# Side-chain swaps in a nanobody against the DivIB POTRA domain

A lysine near the start of a helix is the most distinctive residue of this site, a long, positively charged side chain just beyond a loop with three aspartates. It belongs to the target, the POTRA domain of cell division protein DivIB from Lactobacillus delbrueckii subsp. bulgaricus. All structures and binding outcomes here were predicted by computation, not measured.

Target sequence: ADVSTVRVLGADDLDGKSMVEVAQIKASDKVVDALRGQKKISKKLAAKYPEVASVTLSVKGLNTLNMQVHER

Starting nanobody: QVQLVESGGGMVQPGGSLRLSCAASGFRFEHFTMSWVRRAPGKGPEWVSTITGIVGTTSYADSVKGRFTISRDNAKNTLYLQMNSLKPEDTALYYCARDSNSDGDGTPGHWGQGTQVTVSS

Here is the predicted structure of the unmutated complex.
């Protein structure tokens, strides 16, 4: 299924919209391909946001990705 | 503490221009998505424009597209709204907002006190 929504969790003091743009997750992406790229996405975010140790991706429903932020 | 202070409002004639500023402090300004929201008399809040952090992607409500320009100066921790070709319907209290990290709805978590813009003959 295509990605329609990305929810950013665990990071009230970080900006989810900007993080999704840095991660380059697009509405045309397939959910499985976004999950496959999790390690690259995590590295991009940790490079731009000093507070971020890593992120993990999971699926909620058909078209929603959850991005769980793990802070240092 | 997060602080957002708007300025630059005033009274102008239709067709005029104003530039609003928002001074931000208490957070890493460059990392956050910022928005302008306005409240006209007798109406609820209306989203006007947004600029994302880091990448800086801009977006606008249809009612202001082509007339308003959002920008930011990260070195000065300042958000701007250039308003051209102002119409009486642009009359409102304009708020600077930091978008909350959210479940995707974009609801602002922090607001300034607002600056009044009045467009009248």
């Amino acid at each position: 299924a295509d990605v329609s929504t990305v929810r950013v969790l665990g990071a009230d003091d970080l900006d989810g919209k900007s993080m999704v743009e840095v991660a380059q997750i697009k509405a045309s992406d397939k959910v499985v391909d976004a999950l496959r790229g999790q390690k690259k996405i995590s590295k991009k975010l940790a490079a731009k946001y000093p507070e971020v140790a890593s992120v993990t991706l999971s699926v909620k429903g058909l078209n929603t990705l959850n991005m769980q932020v793990h802070e240092r | 503490q997060v602080q957002l202070v708007e300025s630059g409002g005033g009274m102008v004639q239709p067709g005029g221009s104003l530039r609003l500023s928002c001074a931000a402090s208490g957070f890493r300004f460059e990392h956050f998505t910022m928005s302008w929201v306005r409240r006209a008399p007798g109406k609820g809040p209306e989203w006007v424009s947004t600029i994302t952090g880091i990448v800086g992607t801009t977006s606008y409500a249809d009612s202001v597209k082509g007339r308003f320009t959002i920008s930011r100066d990260n070195a000065k921790n300042t958000l701007y709204l250039q308003m051209n070709s102002l119409k009486p319907e642009d009359t409102a209290l304009y708020y600077c907002a930091r978008d909350s990290n959210s479940d995707g709805d974009g609801t602002p978590g922090h607001w300034g006190q607002g600056t009044q813009v009045t467009v009248s003959s």

Numbering is sequential along each chain and follows no antibody scheme. Every swap was made in the nanobody, on the best design so far, called the parent sequence.

## 1. p.Thr52Ser+p.Asn101Val

Trimming Thr52 to serine in CDR2 and replacing Asn101 with valine in CDR3 was predicted to be deleterious. Neither this mutant nor the starting nanobody could be placed reliably on the target, so no contacts explained the result.

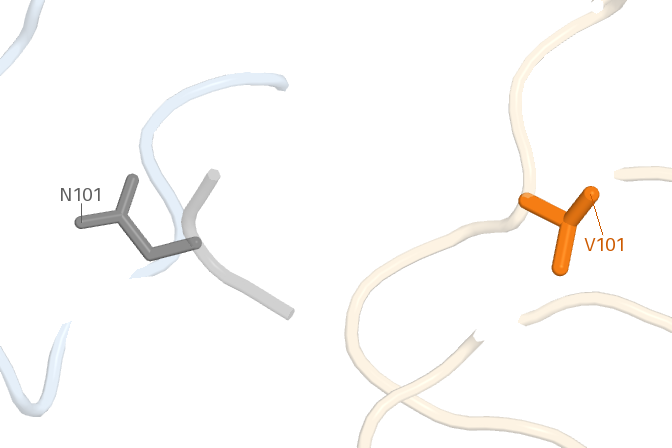
The p.Asn101Val swap, with the old binder laid onto the new pose, the old side chain gray and the new one orange; target residues, blue in close-ups, are too distant to appear. Only one of the repeated predictions is pictured each time, with dashes for its possible hydrogen bonds; only those that persist from model to model count as bonds in the text.

## 2. p.Arg28Met+p.Phe32Asn+p.Ser102Trp

With Met28 and Asn32 in CDR1 and Trp102 in CDR3, predicted affinity fell. CDR1 lost a charge and a ring while CDR3 gained bulk, but the binding mode stayed uncertain and no single swap could be blamed.

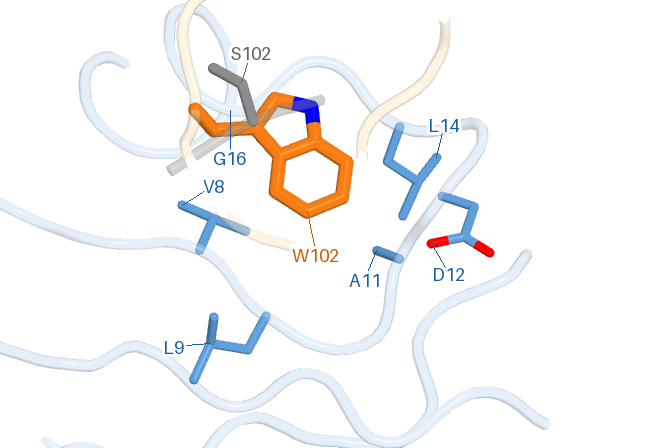
The p.Ser102Trp swap with target Val8, Leu9, Asp12 and Leu14.

## 3. p.His31Asp+p.Asn101Arg

An aspartate at CDR1 position 31 plus an arginine at CDR3 position 101 was disfavored by the calculation. Without a dependable pose, neither new charge could be assigned a partner.

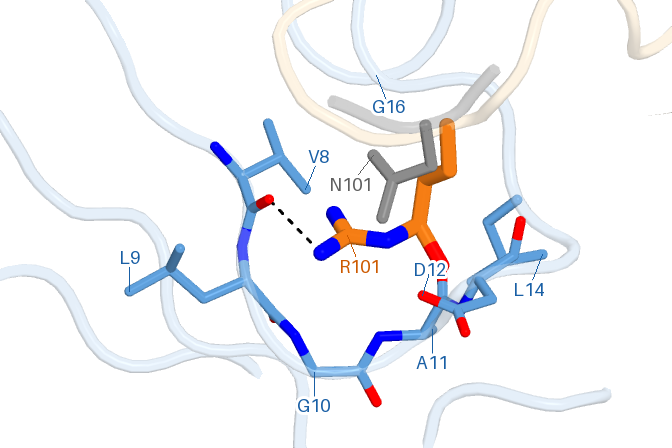
The p.Asn101Arg swap with target Val8, Asp12, Leu14 and Gly16.

## 4. p.Gly56Leu+p.Asp103Tyr

Introducing Leu56 in CDR2 and Tyr103 in CDR3 was predicted to weaken binding. Larger side chains replaced a flexible glycine and an acid, and the complex remained too uncertain to interpret.

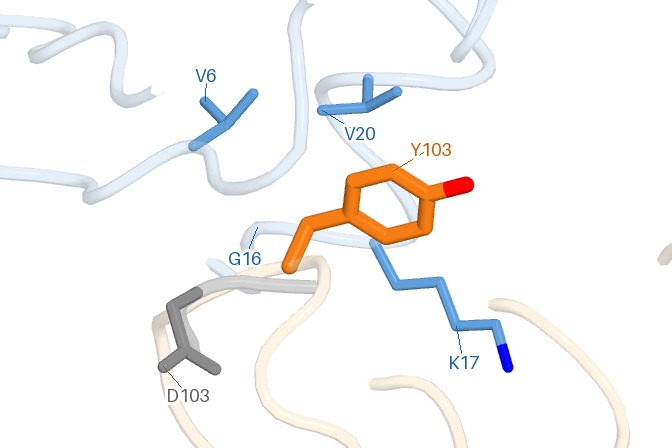
The p.Asp103Tyr swap with target Val6, Gly16, Lys17 and Val20, the old binder laid onto the new pose.

## 5. p.Val55Thr

Threonine in place of CDR2 Val55 lowered predicted affinity. The two have similar shapes, so trading a methyl for a hydroxyl may have been the cost, though no trustworthy pose confirmed this.

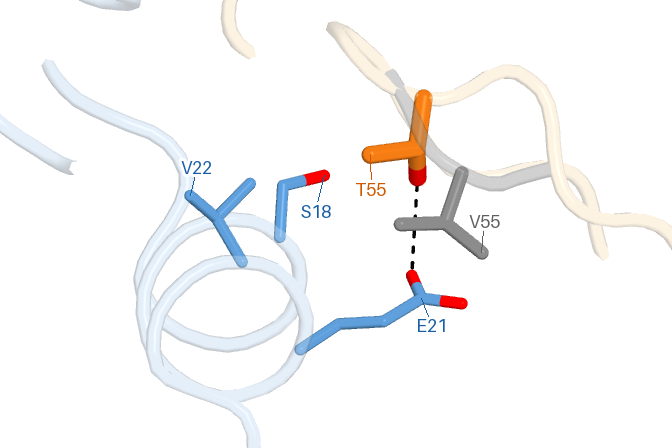
The p.Val55Thr swap with target Ser18, Glu21 and Val22.

## 6. p.His31Arg+p.Gly106Tyr+p.Gly109Ala

Arg31 in CDR1, combined with Tyr106 and Ala109 in CDR3, was predicted to be roughly neutral. The nanobody still had no well-defined placement, and the starting design remained the parent sequence.

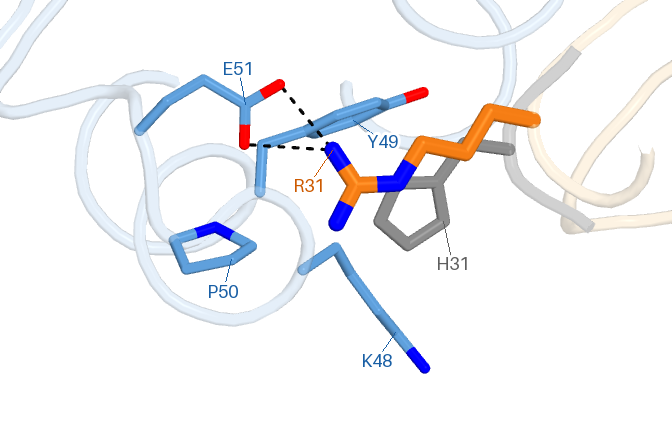
The p.His31Arg swap with target Lys48, Tyr49, Pro50 and Glu51.

## 7. p.Asp99His+p.Ser102Val

The CDR3 pair His99 and Val102 was predicted to be beneficial, and both entered the parent sequence. A credible pose emerged, in which Val102 rested against target Asp12 and His99 grazed target Asp15. Removing the binder's Asp99 may have eased repulsion from this acidic loop, while valine offered more packing surface than serine. Neither swap was tested alone.

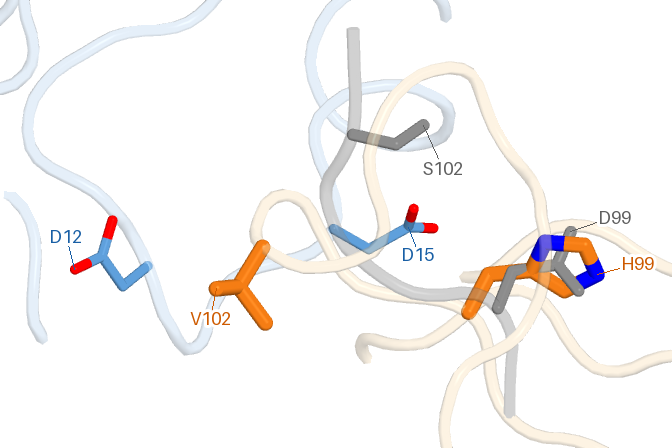
The p.Ser102Val and p.Asp99His swaps with target Asp12 and Asp15, the old binder laid onto the new pose.

## 8. p.Ile54Thr+p.Asp103Tyr

With Thr54 in CDR2 and Tyr103 in CDR3, predicted affinity fell sharply. Ile54 had leaned on target Val22, whereas Asp103 had no consistent partner. The mutant could no longer be placed reliably, perhaps because the smaller, polar threonine gave up hydrophobic contact that this parent sequence needed.

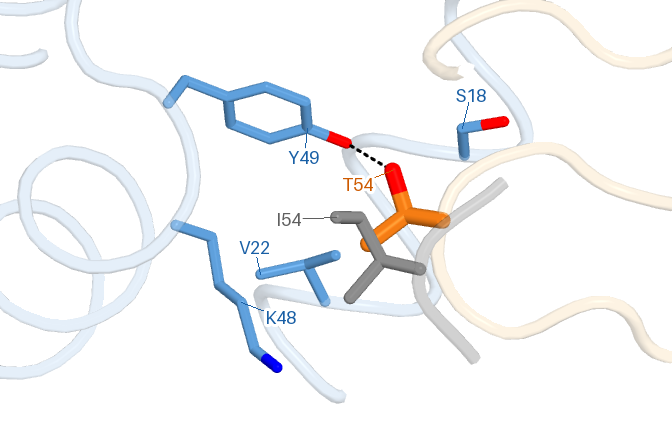
The p.Ile54Thr swap with target Ser18, Val22, Lys48 and Tyr49.

## 9. p.Asp103Tyr

Tyr103 on its own was predicted to be deleterious. The pose became uncertain even though Asp103 had no lasting contact to lose, so the contacts offered no explanation. The penalty was smaller than in mutant 8, suggesting that Thr54 had added to the harm there.

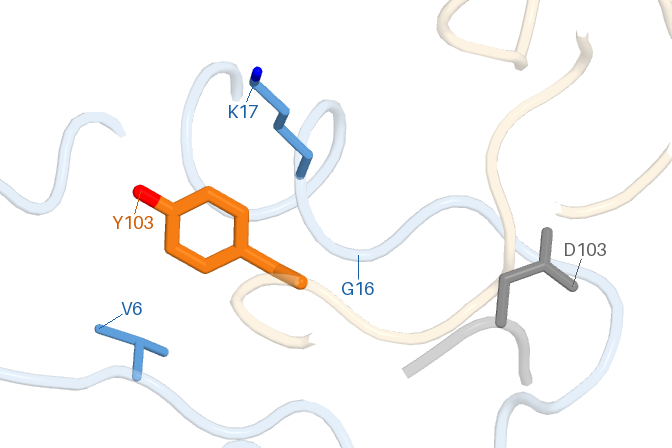
The p.Asp103Tyr swap with target Val6, Gly16 and Lys17, the mutant laid onto the earlier design's pose.

## 10. p.His31Tyr+p.Pro108Phe

Placing tyrosine at CDR1 position 31 and phenylalanine at CDR3 position 108 was predicted to strengthen binding, and both were carried forward. His31 had touched target Tyr49 and hydrogen-bonded to the backbone of target Lys48. Tyr31 lay against target Leu14, Tyr49 and Glu51, hydrogen-bonded to that glutamate, and bonded through its own backbone to target Ser18. A larger ring with a polar tip plausibly suited this partly hydrophobic, partly acidic patch. Position 108 made no persistent contact before or after, but an indirect contribution remained possible.

CDR3 also rearranged its contacts. Ser100 and Asn101 gained backbone-to-backbone hydrogen bonds with target Gly16 and Val8, respectively, and Val102 met target Arg7. In exchange, the binder lost the salt bridge from Arg98 to target Asp13, along with the packing of Val55 on target Val22 and of Asn101 on target Val8.

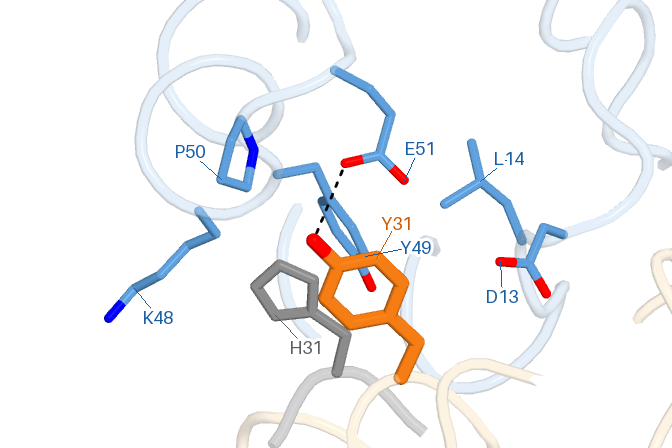
The p.His31Tyr swap with target Leu14, Lys48, Tyr49 and Glu51.

## 11. p.Ile54Thr+p.Asp103Tyr+p.Gly106Pro

Thr54, Tyr103 and Pro106 together were strongly favored by the calculation, and all three joined the parent sequence. In CDR2, Thr54 preserved the contacts of Ile54 with target Val22 and Tyr49, reached target Lys48 and added a hydrogen bond to target Tyr49.

In CDR3, Asp103 had by now paired its backbone with that of target Val6 and lay against target Gly16, Lys17 and Val20. Tyr103 kept the pairing and covered target Ser4, Thr5, Val6, Lys17 and Val20, spanning strand and helix. Pro106, like the glycine before it, had no regular partner, but may have stiffened the loop.

Elsewhere, target Lys17 lost its contact with binder Thr52 and gained packing from His99 and a hydrogen bond from the Ser100 backbone. Binder Asn101 bonded to the backbone of target Leu14, and the two backbone pairings gained by Ser100 and Asn101 in mutant 10 disappeared.

Thr54 and Tyr103 had been strongly disfavored in mutant 8. Their reversal presumably depended on Pro106, on the swaps from mutant 10, or on both.

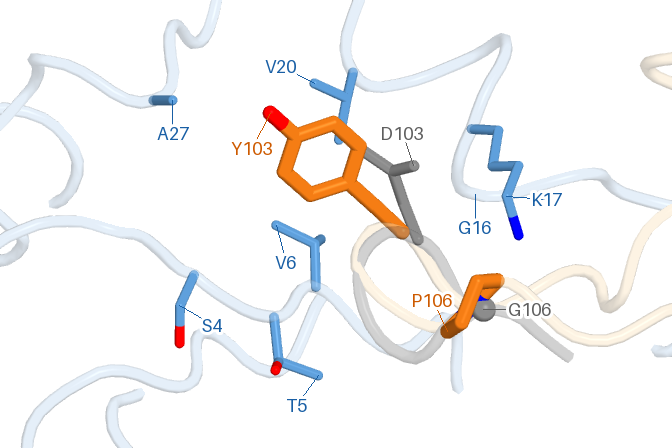
The p.Asp103Tyr and p.Gly106Pro swaps with target Ser4, Thr5, Val6, Lys17 and Val20.

## 12. p.Tyr31Asn+p.Val55Leu+p.His99Gly

Asn31, Leu55 and Gly99, one in each CDR, were predicted to weaken binding greatly. No reliable pose survived. Asparagine removed the ring that had lain on target Leu14, Tyr49 and Glu51, glycine removed the side chain beside target Lys17, and leucine enlarged the one against target Glu21. Lost packing was a likely cause, though the three effects could not be separated.

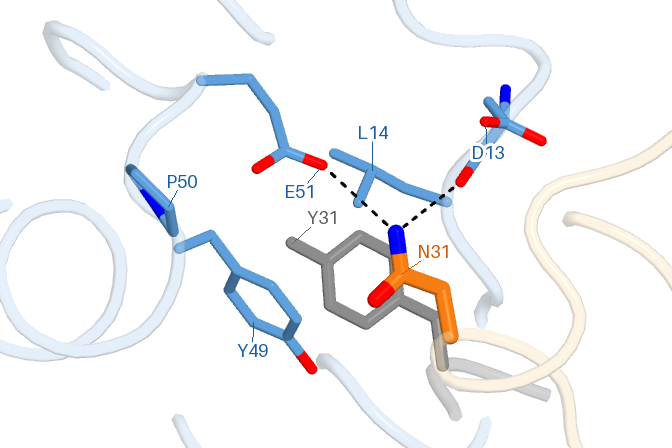
The p.Tyr31Asn swap with target Asp13, Leu14, Tyr49 and Glu51.

## 13. p.Ser100Phe

Phenylalanine at CDR3 position 100 was predicted to be highly deleterious. The Ser100 backbone had hydrogen-bonded to target Lys17, whereas Phe100 only brushed target Asp15 and Lys17. Neighboring Asn101 also lost its bond to the backbone of target Leu14. The bulky ring probably disturbed the loop shape that supported both bonds.

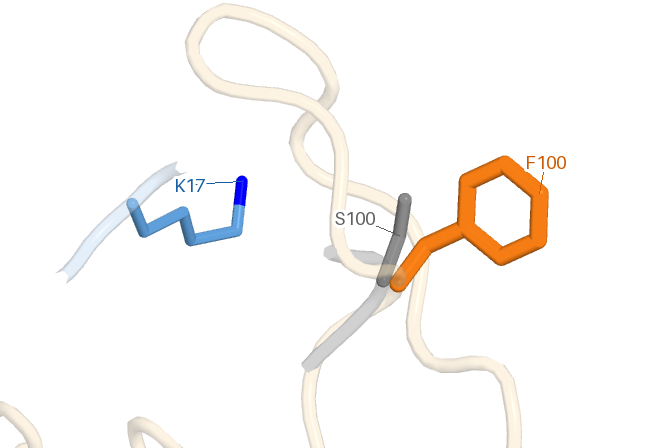
The p.Ser100Phe swap with target Lys17.

## 14. p.Gly53Ile+p.Thr57Ala

When CDR2 received Ile53 and Ala57, predicted affinity dropped steeply, and the placement became uncertain. The Gly53 backbone had hydrogen-bonded to target Ser18, and Thr57 to target Glu21. Isoleucine may have crowded the close approach to the helix, and alanine had no hydroxyl to offer the glutamate.

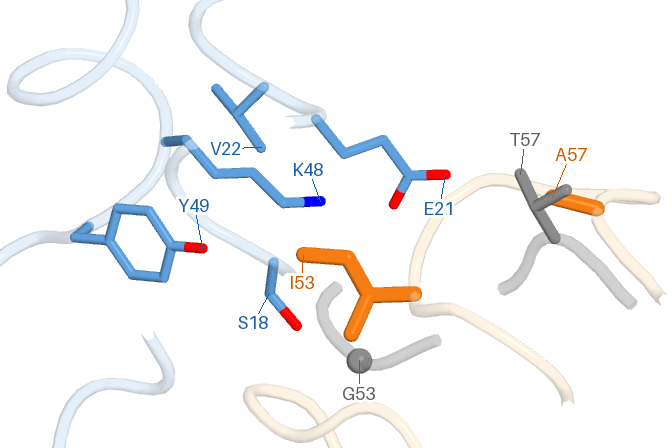
The p.Gly53Ile and p.Thr57Ala swaps with target Ser18, Glu21, Val22 and Tyr49.

## 15. p.Thr54Phe+p.Val55Leu+p.Val102Ser

The combination of Phe54, Leu55 and Ser102 was heavily disfavored by the calculation and left no convincing pose. Phenylalanine could not replace the Thr54 hydroxyl near target Tyr49 and may have been too large, while serine offered less surface than Val102 had to target Arg7. Leu55, replacing the valine beside target Glu21, was shared with mutant 12 but never isolated.

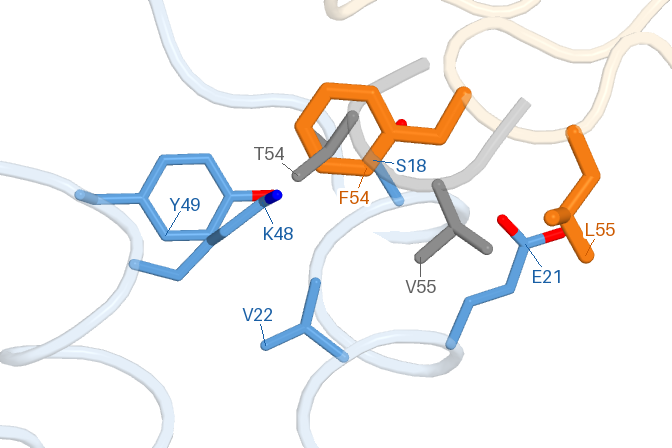
The p.Thr54Phe and p.Val55Leu swaps with target Glu21, Val22, Lys48 and Tyr49.

## 16. p.Gly109Ser

Serine in place of CDR3 Gly109 raised predicted affinity and was kept. Neither residue consistently touched the target, so direct contacts did not explain the gain. Serine may have limited the loop's flexibility.

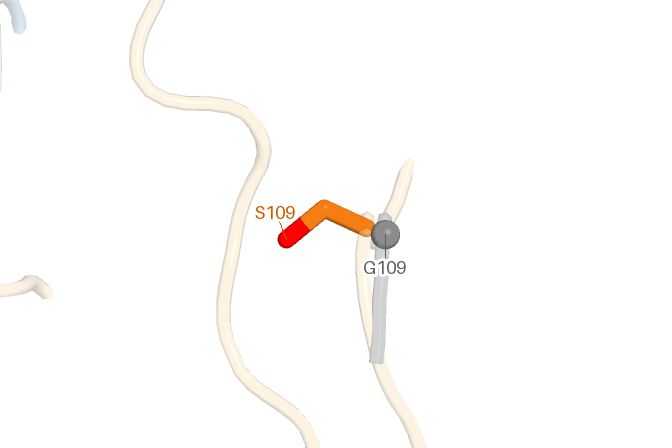
The p.Gly109Ser swap, with no target residue near enough to be drawn.

## The resulting design and what the target favored

Mutant 16 was the best design overall and was predicted to bind far better than the start. It carried p.His31Tyr+p.Ile54Thr+p.Asp99His+p.Ser102Val+p.Asp103Tyr+p.Gly106Pro+p.Pro108Phe+p.Gly109Ser, and its interface was modelled with confidence.

Final nanobody: QVQLVESGGGMVQPGGSLRLSCAASGFRFEYFTMSWVRRAPGKGPEWVSTITGTVGTTSYADSVKGRFTISRDNAKNTLYLQMNSLKPEDTALYYCARHSNVYGDPTFSHWGQGTQVTVSS

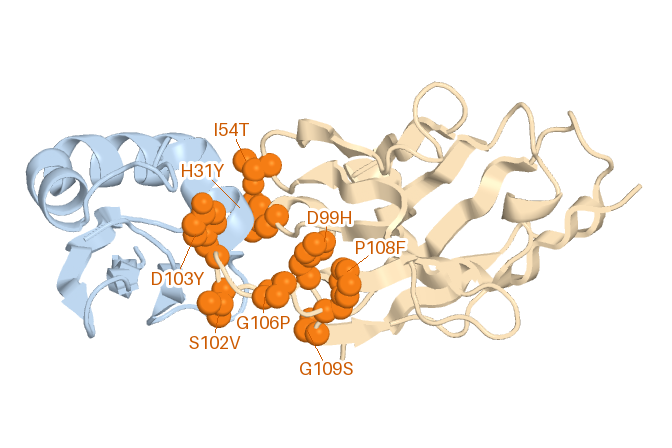
The whole final complex, with the target pale blue, the binder pale orange and side chains that differ from the start as orange spheres.

In CDR1, the predictions favored tyrosine at position 31, against target Leu14, Tyr49 and Glu51. Unchanged residues surrounded it: Arg28 formed a salt bridge with target Glu51, Phe32 covered target Asp13 through Asp15, and Thr33 hydrogen-bonded to target Asp15 and Ser18.

In CDR2, the favored design presented small side chains to the helix. Gly53 sat at target Ser18, Thr52 and Thr57 hydrogen-bonded to target Glu21 with Val55 alongside, and Thr54 bonded to target Tyr49.

CDR3 gathered around target Lys17, with packing from His99 and Tyr103 and backbone hydrogen bonds from Ser100, Val102 and Asp105. The calculation favored a nonacidic residue at 99 together with valine at 102, and a small residue at 100. Asn101 and Tyr103 paired their backbones with target Gly16 and Val6, respectively. Tyr103 and Thr54 were favored only alongside Tyr31, Pro106 and Phe108, so they may not transfer to another background.

The predictions argued most directly against bulk at position 100. On the less certain evidence of combined swaps, they also argued against enlarging positions 53 to 55, removing the rings at 31 and 99, or losing the hydroxyl at 57.